User: Which surface does this nanobody cover on its target, a DUF4326 domain-containing protein from Micromonospora?

Target: MTATTTLPKRIQRRRVKGWRKPANTVIVDRTSHYGNPFKIADAIANGFADNEHDARKACLTAFDEWLDGEDDYSSVEPERRQRILDDLHLLAGKDLACPCAPGDPCHGDSLILRAAHLVVKAVTA

Starting nanobody: EVQLVESGGGVVQPGGSLRLSCAASGFSVDLYPMYWYRQAAGIERELIASINISGKINYVDSVKGRFTISRDNSENTMYLQMNSLRAEDTGLYYCAKPRPPILPGIPITEDYLYWGQGTLVTVSS

Predicted structure:
Amino acid sequence: MTATTTLPKRIQRRRVKGWRKPANTVIVDRTSHYGNPFKIADAIANGFADNEHDARKACLTAFDEWLDGEDDYSSVEPERRQRILDDLHLLAGKDLACPCAPGDPCHGDSLILRAAHLVVKAVTA
Amino acid sequence: EVQLVESGGGVVQPGGSLRLSCAASGFSVDLYPMYWYRQAAGIERELIASINISGKINYVDSVKGRFTISRDNSENTMYLQMNSLRAEDTGLYYCAKPRPPILPGIPITEDYLYWGQGTLVTVSS
């Protein structure tokens, strides 16, 4: 028997009249505690990147390192980090909504994979 | 664990060439700005070349036109091609990467860099 292993997907949240959050979806932009604290403007100002797309890559890298517990990030919003880790199981099996365009680097993609990994770990324990 | 291992240093005559390598592990060289520094005896370490995530390259005036920074993502390695070497190019050459790529409100300084062990370049007749 072949199991369906399709991962949940990232959905673009549009800030227009009439947009409604789809069923089985969690908003993960900065209006929730799941938001990425690392700002595109900082990546550009610090010279990491010269354009928005590459700055998004830098912010995603920082988000992943922050959640992984890299010591250099220990003073960056430690309560938000802990809330995300504590609530990560609540994202399993759900689509995630953020304003990022399809194809843009986005922390929502990282959250999808981390929640899926958490489920795999719990089942194999 | 982040590691940076420089190699390719040696003894050359004035006018000669060397190619330095910075083999990286624990991160992808295309996801961070990368730097070459050098230190002559009795002098502070100086930044001589940089490449950011977008591929923007900067050189200090004393090496511009003679040195070329590049990276090869498939080998996870940064390079410094050094041509037309002069006696004043003698020193210990380091590659470096920023610790966190983005800290809110904190500019990148030498205190926020990972360093390699260095590779010695001696230009003498």

Model: It covers a patch of helices and loops where the target's aromatic Phe48 and Tyr73 lie among acidic residues, including Asp50, Asp54 and Asp72. The nanobody's CDR2 sits by target Asp50, its CDR3 reaches target Asp72 and Tyr73, and all three CDRs meet target Phe48. Numbering is sequential along each chain and follows no antibody scheme. Every structure and outcome here is a computed prediction, with no lab measurement behind it.

User: Does I53V weaken binding?

Model: Yes, it is predicted to. In CDR2, Ile53 makes a backbone-to-backbone hydrogen bond with target Phe48 and rests against target Phe48, Asp54 and Ala58. Valine keeps the Phe48 interactions but loses the other two, so it is probably too short to fill the space. The starting design remains the parent, the best design so far.

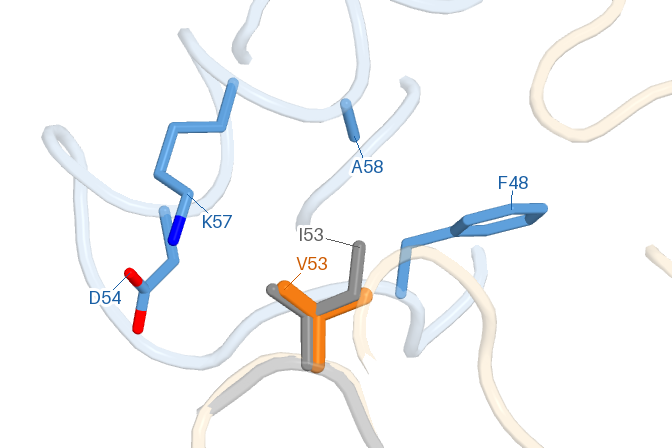
I53V beside target Phe48, Asp54 and Ala58, with the old side chain gray, the new one orange and target residues blue. Each close-up shows one of several predicted models, with close polar atoms joined by dashes; a bond that most other predictions lack is treated as absent in the text.

User: I'm planning to introduce P33I+I53Y. What happens to binding?

Model: Predicted binding falls sharply. Pro33 in CDR1 and Ile53 both lean on target Phe48 in the parent. The candidate cannot be placed reliably on the target, so its contacts are unknown. Two larger side chains may crowd that ring, but neither swap can be blamed alone. Both are dropped.

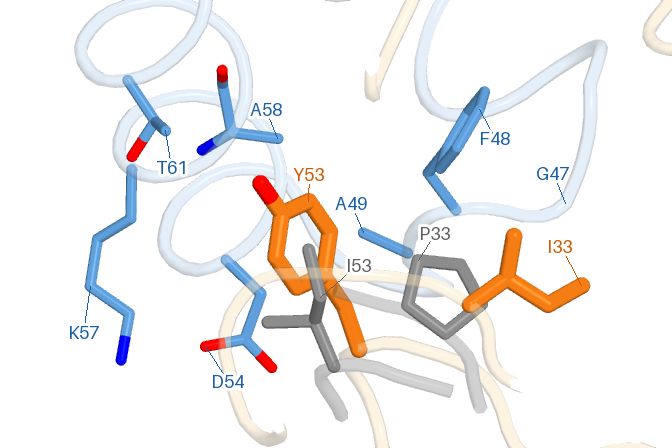
P33I+I53Y near target Phe48, Asp54, Ala58 and Thr61.

User: Would P100V+I106R make the binder better?

Model: Probably, yes. In CDR3, Pro100 lies against target Asp72 and Tyr73, while Val100 meets target Glu70 and Tyr73. Binder position 106 only grazes the target with either side chain. Nearby, binder Pro101 gains target Thr61 and binder Ile102 gains target Ala62, although binder Pro33 and Pro98 leave target Phe48. Removing a proline may let the loop settle differently, but this pair alone cannot assign credit. The candidate becomes the parent.

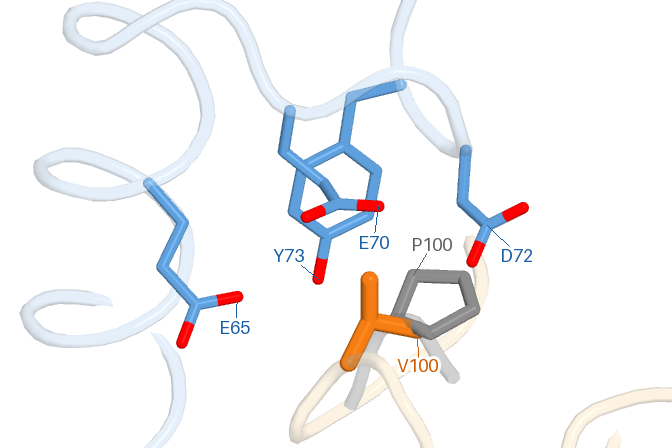
P100V beside target Glu70, Asp72 and Tyr73.

User: Does P101Y+Y112N weaken binding?

Model: Yes, in the prediction it does. Binder Pro101 touches target Thr61 and Ala62. Tyrosine adds target Phe48 and Ala58, plus a backbone hydrogen bond to target Tyr73. Further along CDR3, Asn112 gives up the contact Tyr112 has with target Asp72. Either that loss or the bulky new ring could outweigh the added contacts. The parent stays.

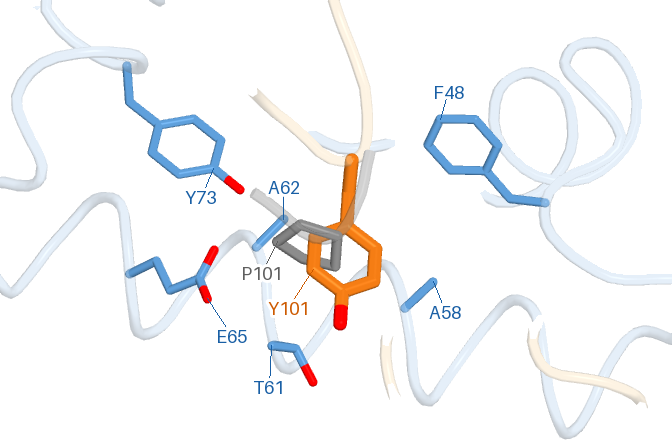
P101Y among target Phe48, Ala58, Thr61, Ala62 and Tyr73.

User: I'm planning to put the proline back with V100P. What happens to binding?

Model: Binding is expected to decrease. Position 100 trades target Glu70 for Asp72 again, binder Pro101 leaves target Thr61, and binder Asn52 loses its hydrogen bond to the backbone of target Gly47. Since binder Arg106 is still present, this isolates valine as the better of the two residues here. Val100 is kept.

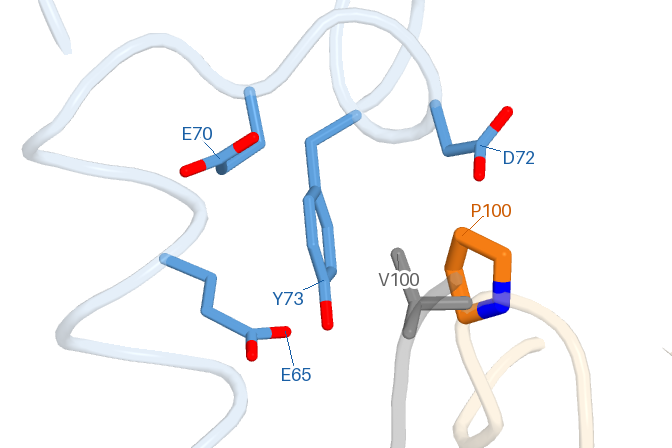
V100P beside target Glu70, Asp72 and Tyr73.

User: Would K56R+I102V make the binder better?

Model: Yes, it probably would. In CDR2, Lys56 simply touches target Asp50, whereas arginine forms a salt bridge with it and a hydrogen bond to the backbone of target Gly47. In CDR3, Val102 keeps isoleucine's contacts with target Phe38 and Cys59, exchanges target Phe48 and Ala62 for Asp42 and Ala43, and loses a backbone hydrogen bond to target Tyr73. Arginine's broad charged group plausibly suits this acidic spot, though either swap could be responsible. Both enter the parent.

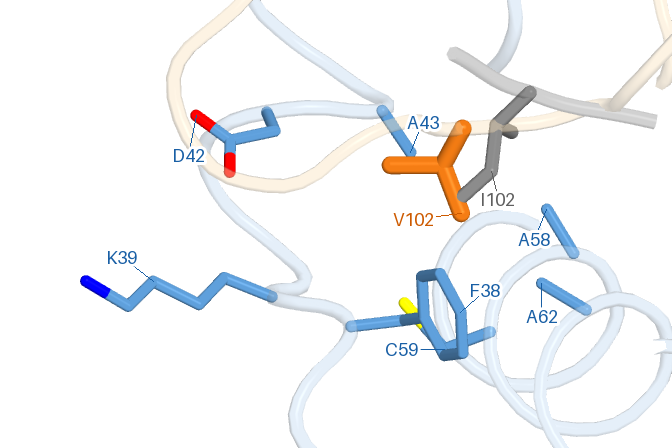
I102V among target Phe38, Asp42, Ala43 and Cys59.

User: Does P33A+V100G weaken binding?

Model: No, modelled binding looks unaffected. Alanine at 33 still meets target Phe48. Glycine at 100 retains little of valine's contact with target Tyr73, but binder Pro101 picks up that ring and target Glu65. A more flexible loop may compensate for the missing side chain. With no clear gain, the parent stays.

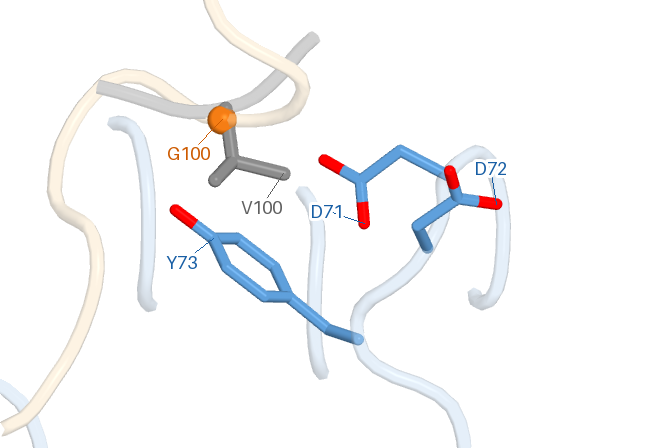
V100G beside target Asp71, Asp72 and Tyr73.

User: I'm planning to introduce V102L. What happens to binding?

Model: Predicted binding stays put. Leucine keeps target Phe38 and Cys59, trades target Asp42 and Ala43 for Phe48, Ala58 and Ala62, and makes a backbone hydrogen bond to target Tyr73. Meanwhile, binder Pro33, Ile53 and Pro98 stop resting on target Phe48, so gains and losses may cancel. Val102 remains.

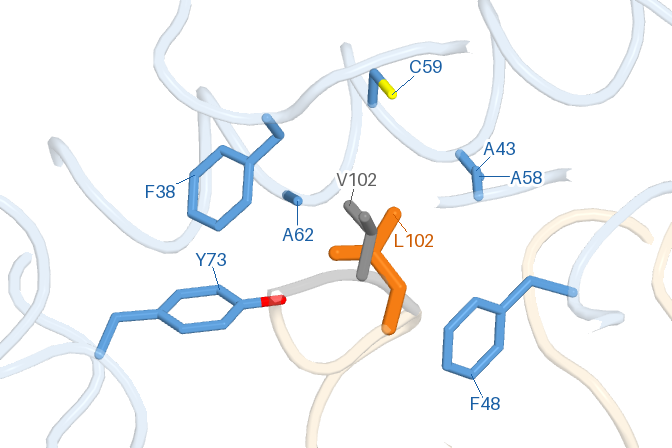
V102L among target Phe38, Phe48, Cys59 and Ala62.

User: Would P101L make the binder better?

Model: Probably, yes. In this parent, Pro101 of CDR3 sits against target Ala58, Thr61 and Ala62. Leucine covers target Phe48, Ala58 and Thr61, and its backbone hydrogen-bonds to target Asn46 and Tyr73, while binder Val102 takes over target Ala62. The likely benefit is a nonpolar side chain that reaches the phenylalanine, on a backbone freed from proline's ring. Leu101 joins the parent.

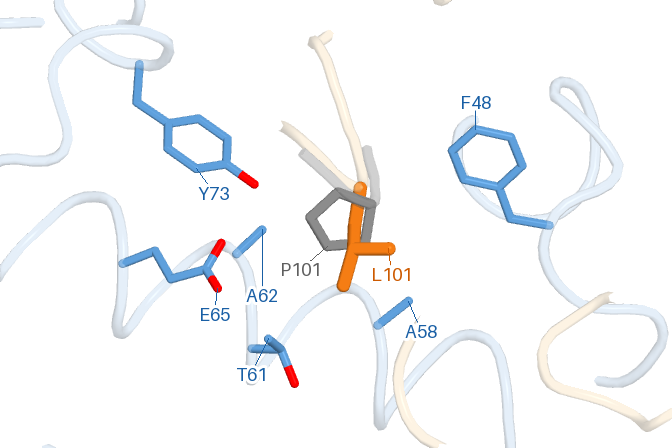
P101L among target Phe48, Ala58, Thr61 and Tyr73.

User: Does N52R+L103N weaken binding?

Model: Yes, the predicted loss is large. Binder Asn52 touches target Phe48 and hydrogen-bonds to target Gly47 and Asp50. Arginine keeps the Gly47 bond and forms a salt bridge with Asp50, but leaves Phe48. Binder Ile53 and Ser54 also lose their hydrogen bonds to the target backbone, suggesting that the long side chain displaces CDR2. In CDR3, Asn103 replaces leucine's faint contacts with a backbone hydrogen bond to target Asn46. The two effects cannot be separated, and neither swap is kept.

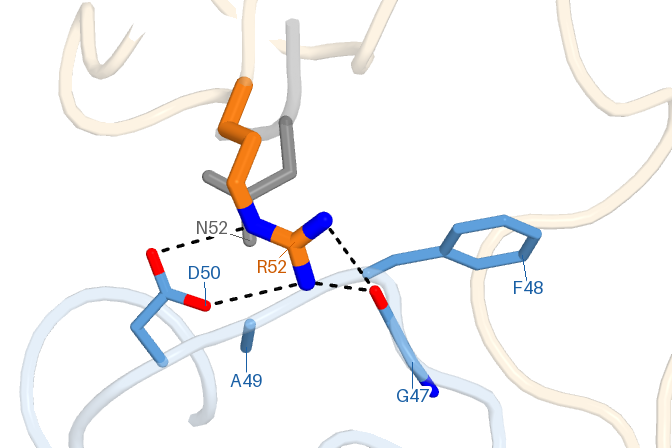
N52R beside target Gly47, Phe48, Ala49 and Asp50.

User: I'm planning to introduce L103S. What happens to binding?

Model: Computed binding decreases. Leu103 only skims target Asp42, Asp72, Tyr73 and Val76, and serine skims target Asp42 and Asn46, so direct contacts explain little. Leucine may help position its neighbours, since binder Leu101 loses its hydrogen bond to target Asn46 and binder Val102 leaves target Ala43. Leu103 stays.

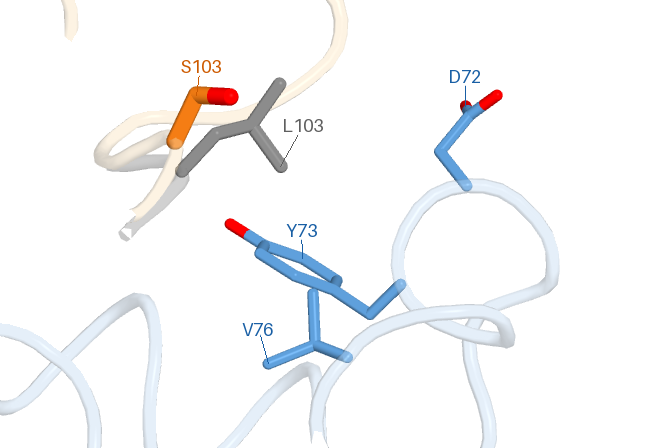
L103S near target Asp72, Tyr73 and Val76.

User: Would P33A+R56F make the binder better?

Model: Probably not; it looks far worse. Binder Ala33 preserves the contact with target Phe48. Binder Phe56 still touches target Asp50, but an uncharged ring cannot replace arginine's salt bridge. The bond from binder Leu101 to target Asn46 also disappears. Because P33A is tolerated alongside V100G, suspicion falls on R56F, though no candidate isolates it. The parent is unchanged.

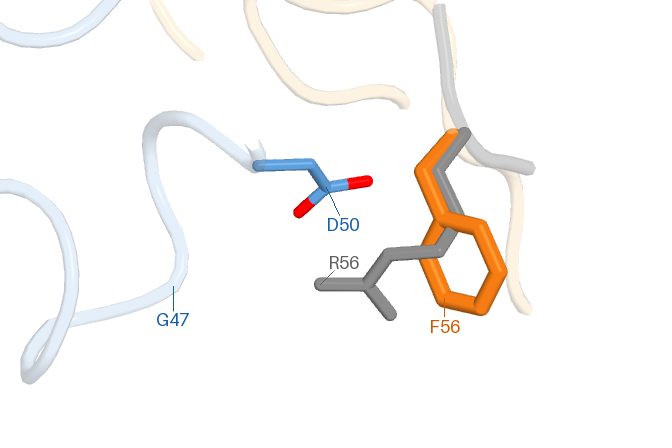
R56F beside target Gly47 and Asp50.

User: Does P104L weaken binding?

Model: Yes, that is the prediction. Pro104 in CDR3 nestles against target Phe38 and Val76, while leucine merely brushes target Asp42. Binder Gly105 and Leu101 also lose their backbone hydrogen bonds to target Asp42 and Asn46, respectively. This proline probably holds a turn that fits the surface, and it is retained.

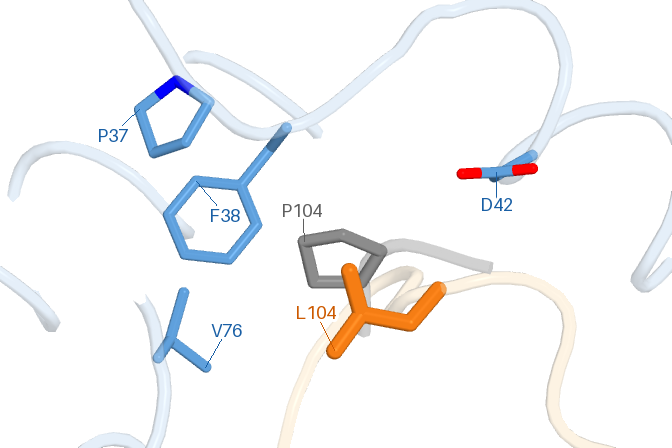
P104L near target Pro37, Phe38, Asp42 and Val76.

User: I'm planning to introduce V100P into the current parent. What happens to binding?

Model: Modelled binding decreases here too. Both side chains touch target Asp72 and Tyr73, but with proline, binder Leu101 loses target Ala58, Thr61 and its hydrogen bond to target Asn46. Gains such as a bond from binder Tyr114 to target Asp72 do not appear to compensate. Since glycine is tolerated in an earlier pair, proline's rigidity is the likelier problem. Val100 stays.

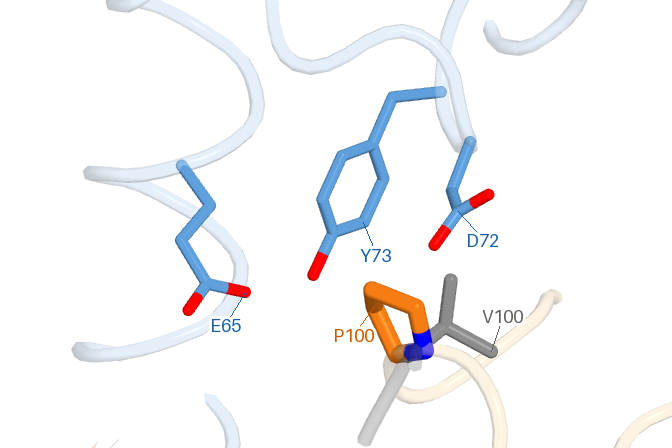
V100P beside target Glu65, Asp72 and Tyr73.

User: Would I108L make the binder better?

Model: Probably not; it looks worse. Ile108 in CDR3 lies against target Phe48. Leucine keeps that contact and adds target Asn46, while binder Val102 slips off target Cys59. The different branching may nudge the loop, but the contacts give no clear explanation. Ile108 is kept.

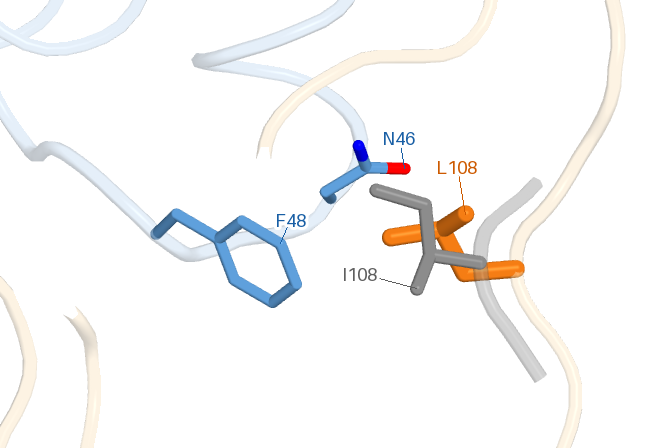
I108L beside target Asn46 and Phe48.

User: Does R99H weaken binding?

Model: Yes, it is expected to. Arg99 in CDR3 forms a salt bridge with target Asp72. Histidine, shorter and mostly neutral, stays in contact through a hydrogen bond. In CDR2, Asn52 loses its bond to target Gly47 and Ile53 leaves target Asp54, so the cost may come from that wider shift as well as the charge. Arg99 remains.

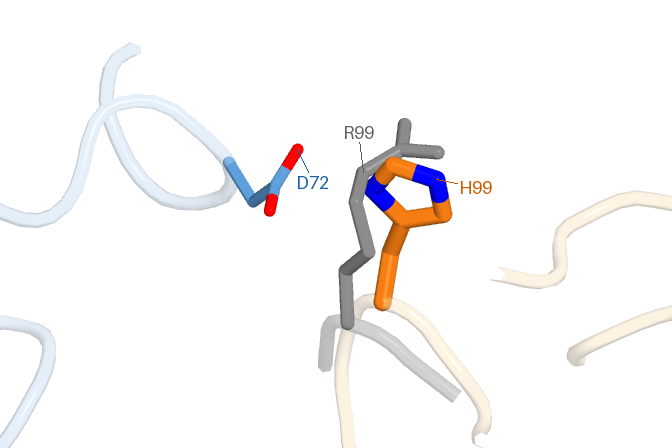
R99H beside target Asp72.

User: I'm planning to introduce Y35V+R99N. What happens to binding?

Model: Predicted binding stays about level. Tyr35 in CDR1 hardly reaches target Phe48, and valine makes no lasting contact. Binder Asn99 hydrogen-bonds to target Asp72 in place of the salt bridge, and binder Tyr112 moves against the same aspartate. That bridge therefore seems dispensable in this setting, although one swap could be masking the other. The parent stays.

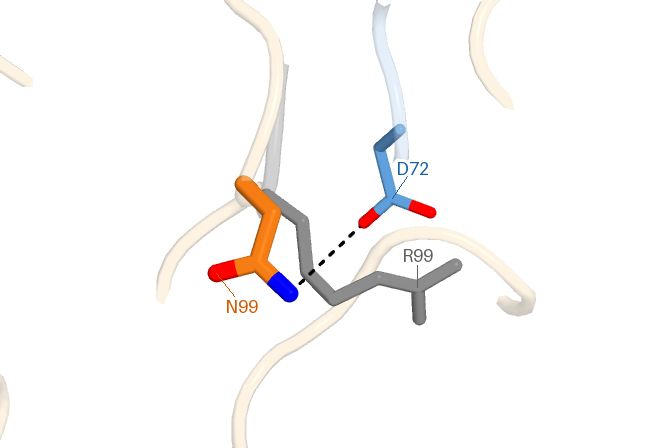
R99N beside target Asp72.

User: Which design comes out best overall?

Model: The one carrying K56R+P100V+P101L+I102V+I106R, which is predicted to bind far better than the start, with a confidently modelled interface.

Final nanobody: EVQLVESGGGVVQPGGSLRLSCAASGFSVDLYPMYWYRQAAGIERELIASINISGRINYVDSVKGRFTISRDNSENTMYLQMNSLRAEDTGLYYCAKPRVLVLPGRPITEDYLYWGQGTLVTVSS

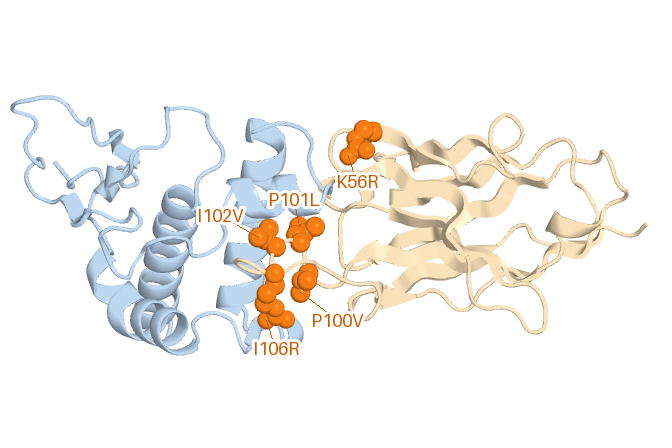
The whole final complex, with the target pale blue, the binder pale orange and side chains that differ from the start as orange spheres.

User: What does this target want from a binder?

Model: The predictions favor nonpolar side chains gathered around target Phe48, supplied by binder Pro33, Ile53, Pro98, Leu101 and Ile108. Shape matters, since isoleucine outperforms valine at 53 and leucine at 108. At target Asp50 and Asp54, they favor a CDR2 with small hydrogen-bonding residues, Asn52 and Ser54, and a positive Arg56.

In CDR3, they favor valine over proline at 100 and leucine over proline at 101, yet proline over leucine at 104, against target Phe38 and Val76. Binder position 102 accepts valine or leucine, and 103 prefers leucine to serine despite little direct contact. Facing target Asp72, binder position 99 does better with arginine than histidine, while asparagine is tolerated alongside Y35V.

Above all, they argue against bulky replacements in CDR2. The largest predicted losses come from candidates containing I53Y, N52R or R56F, although each of those also carries a second swap.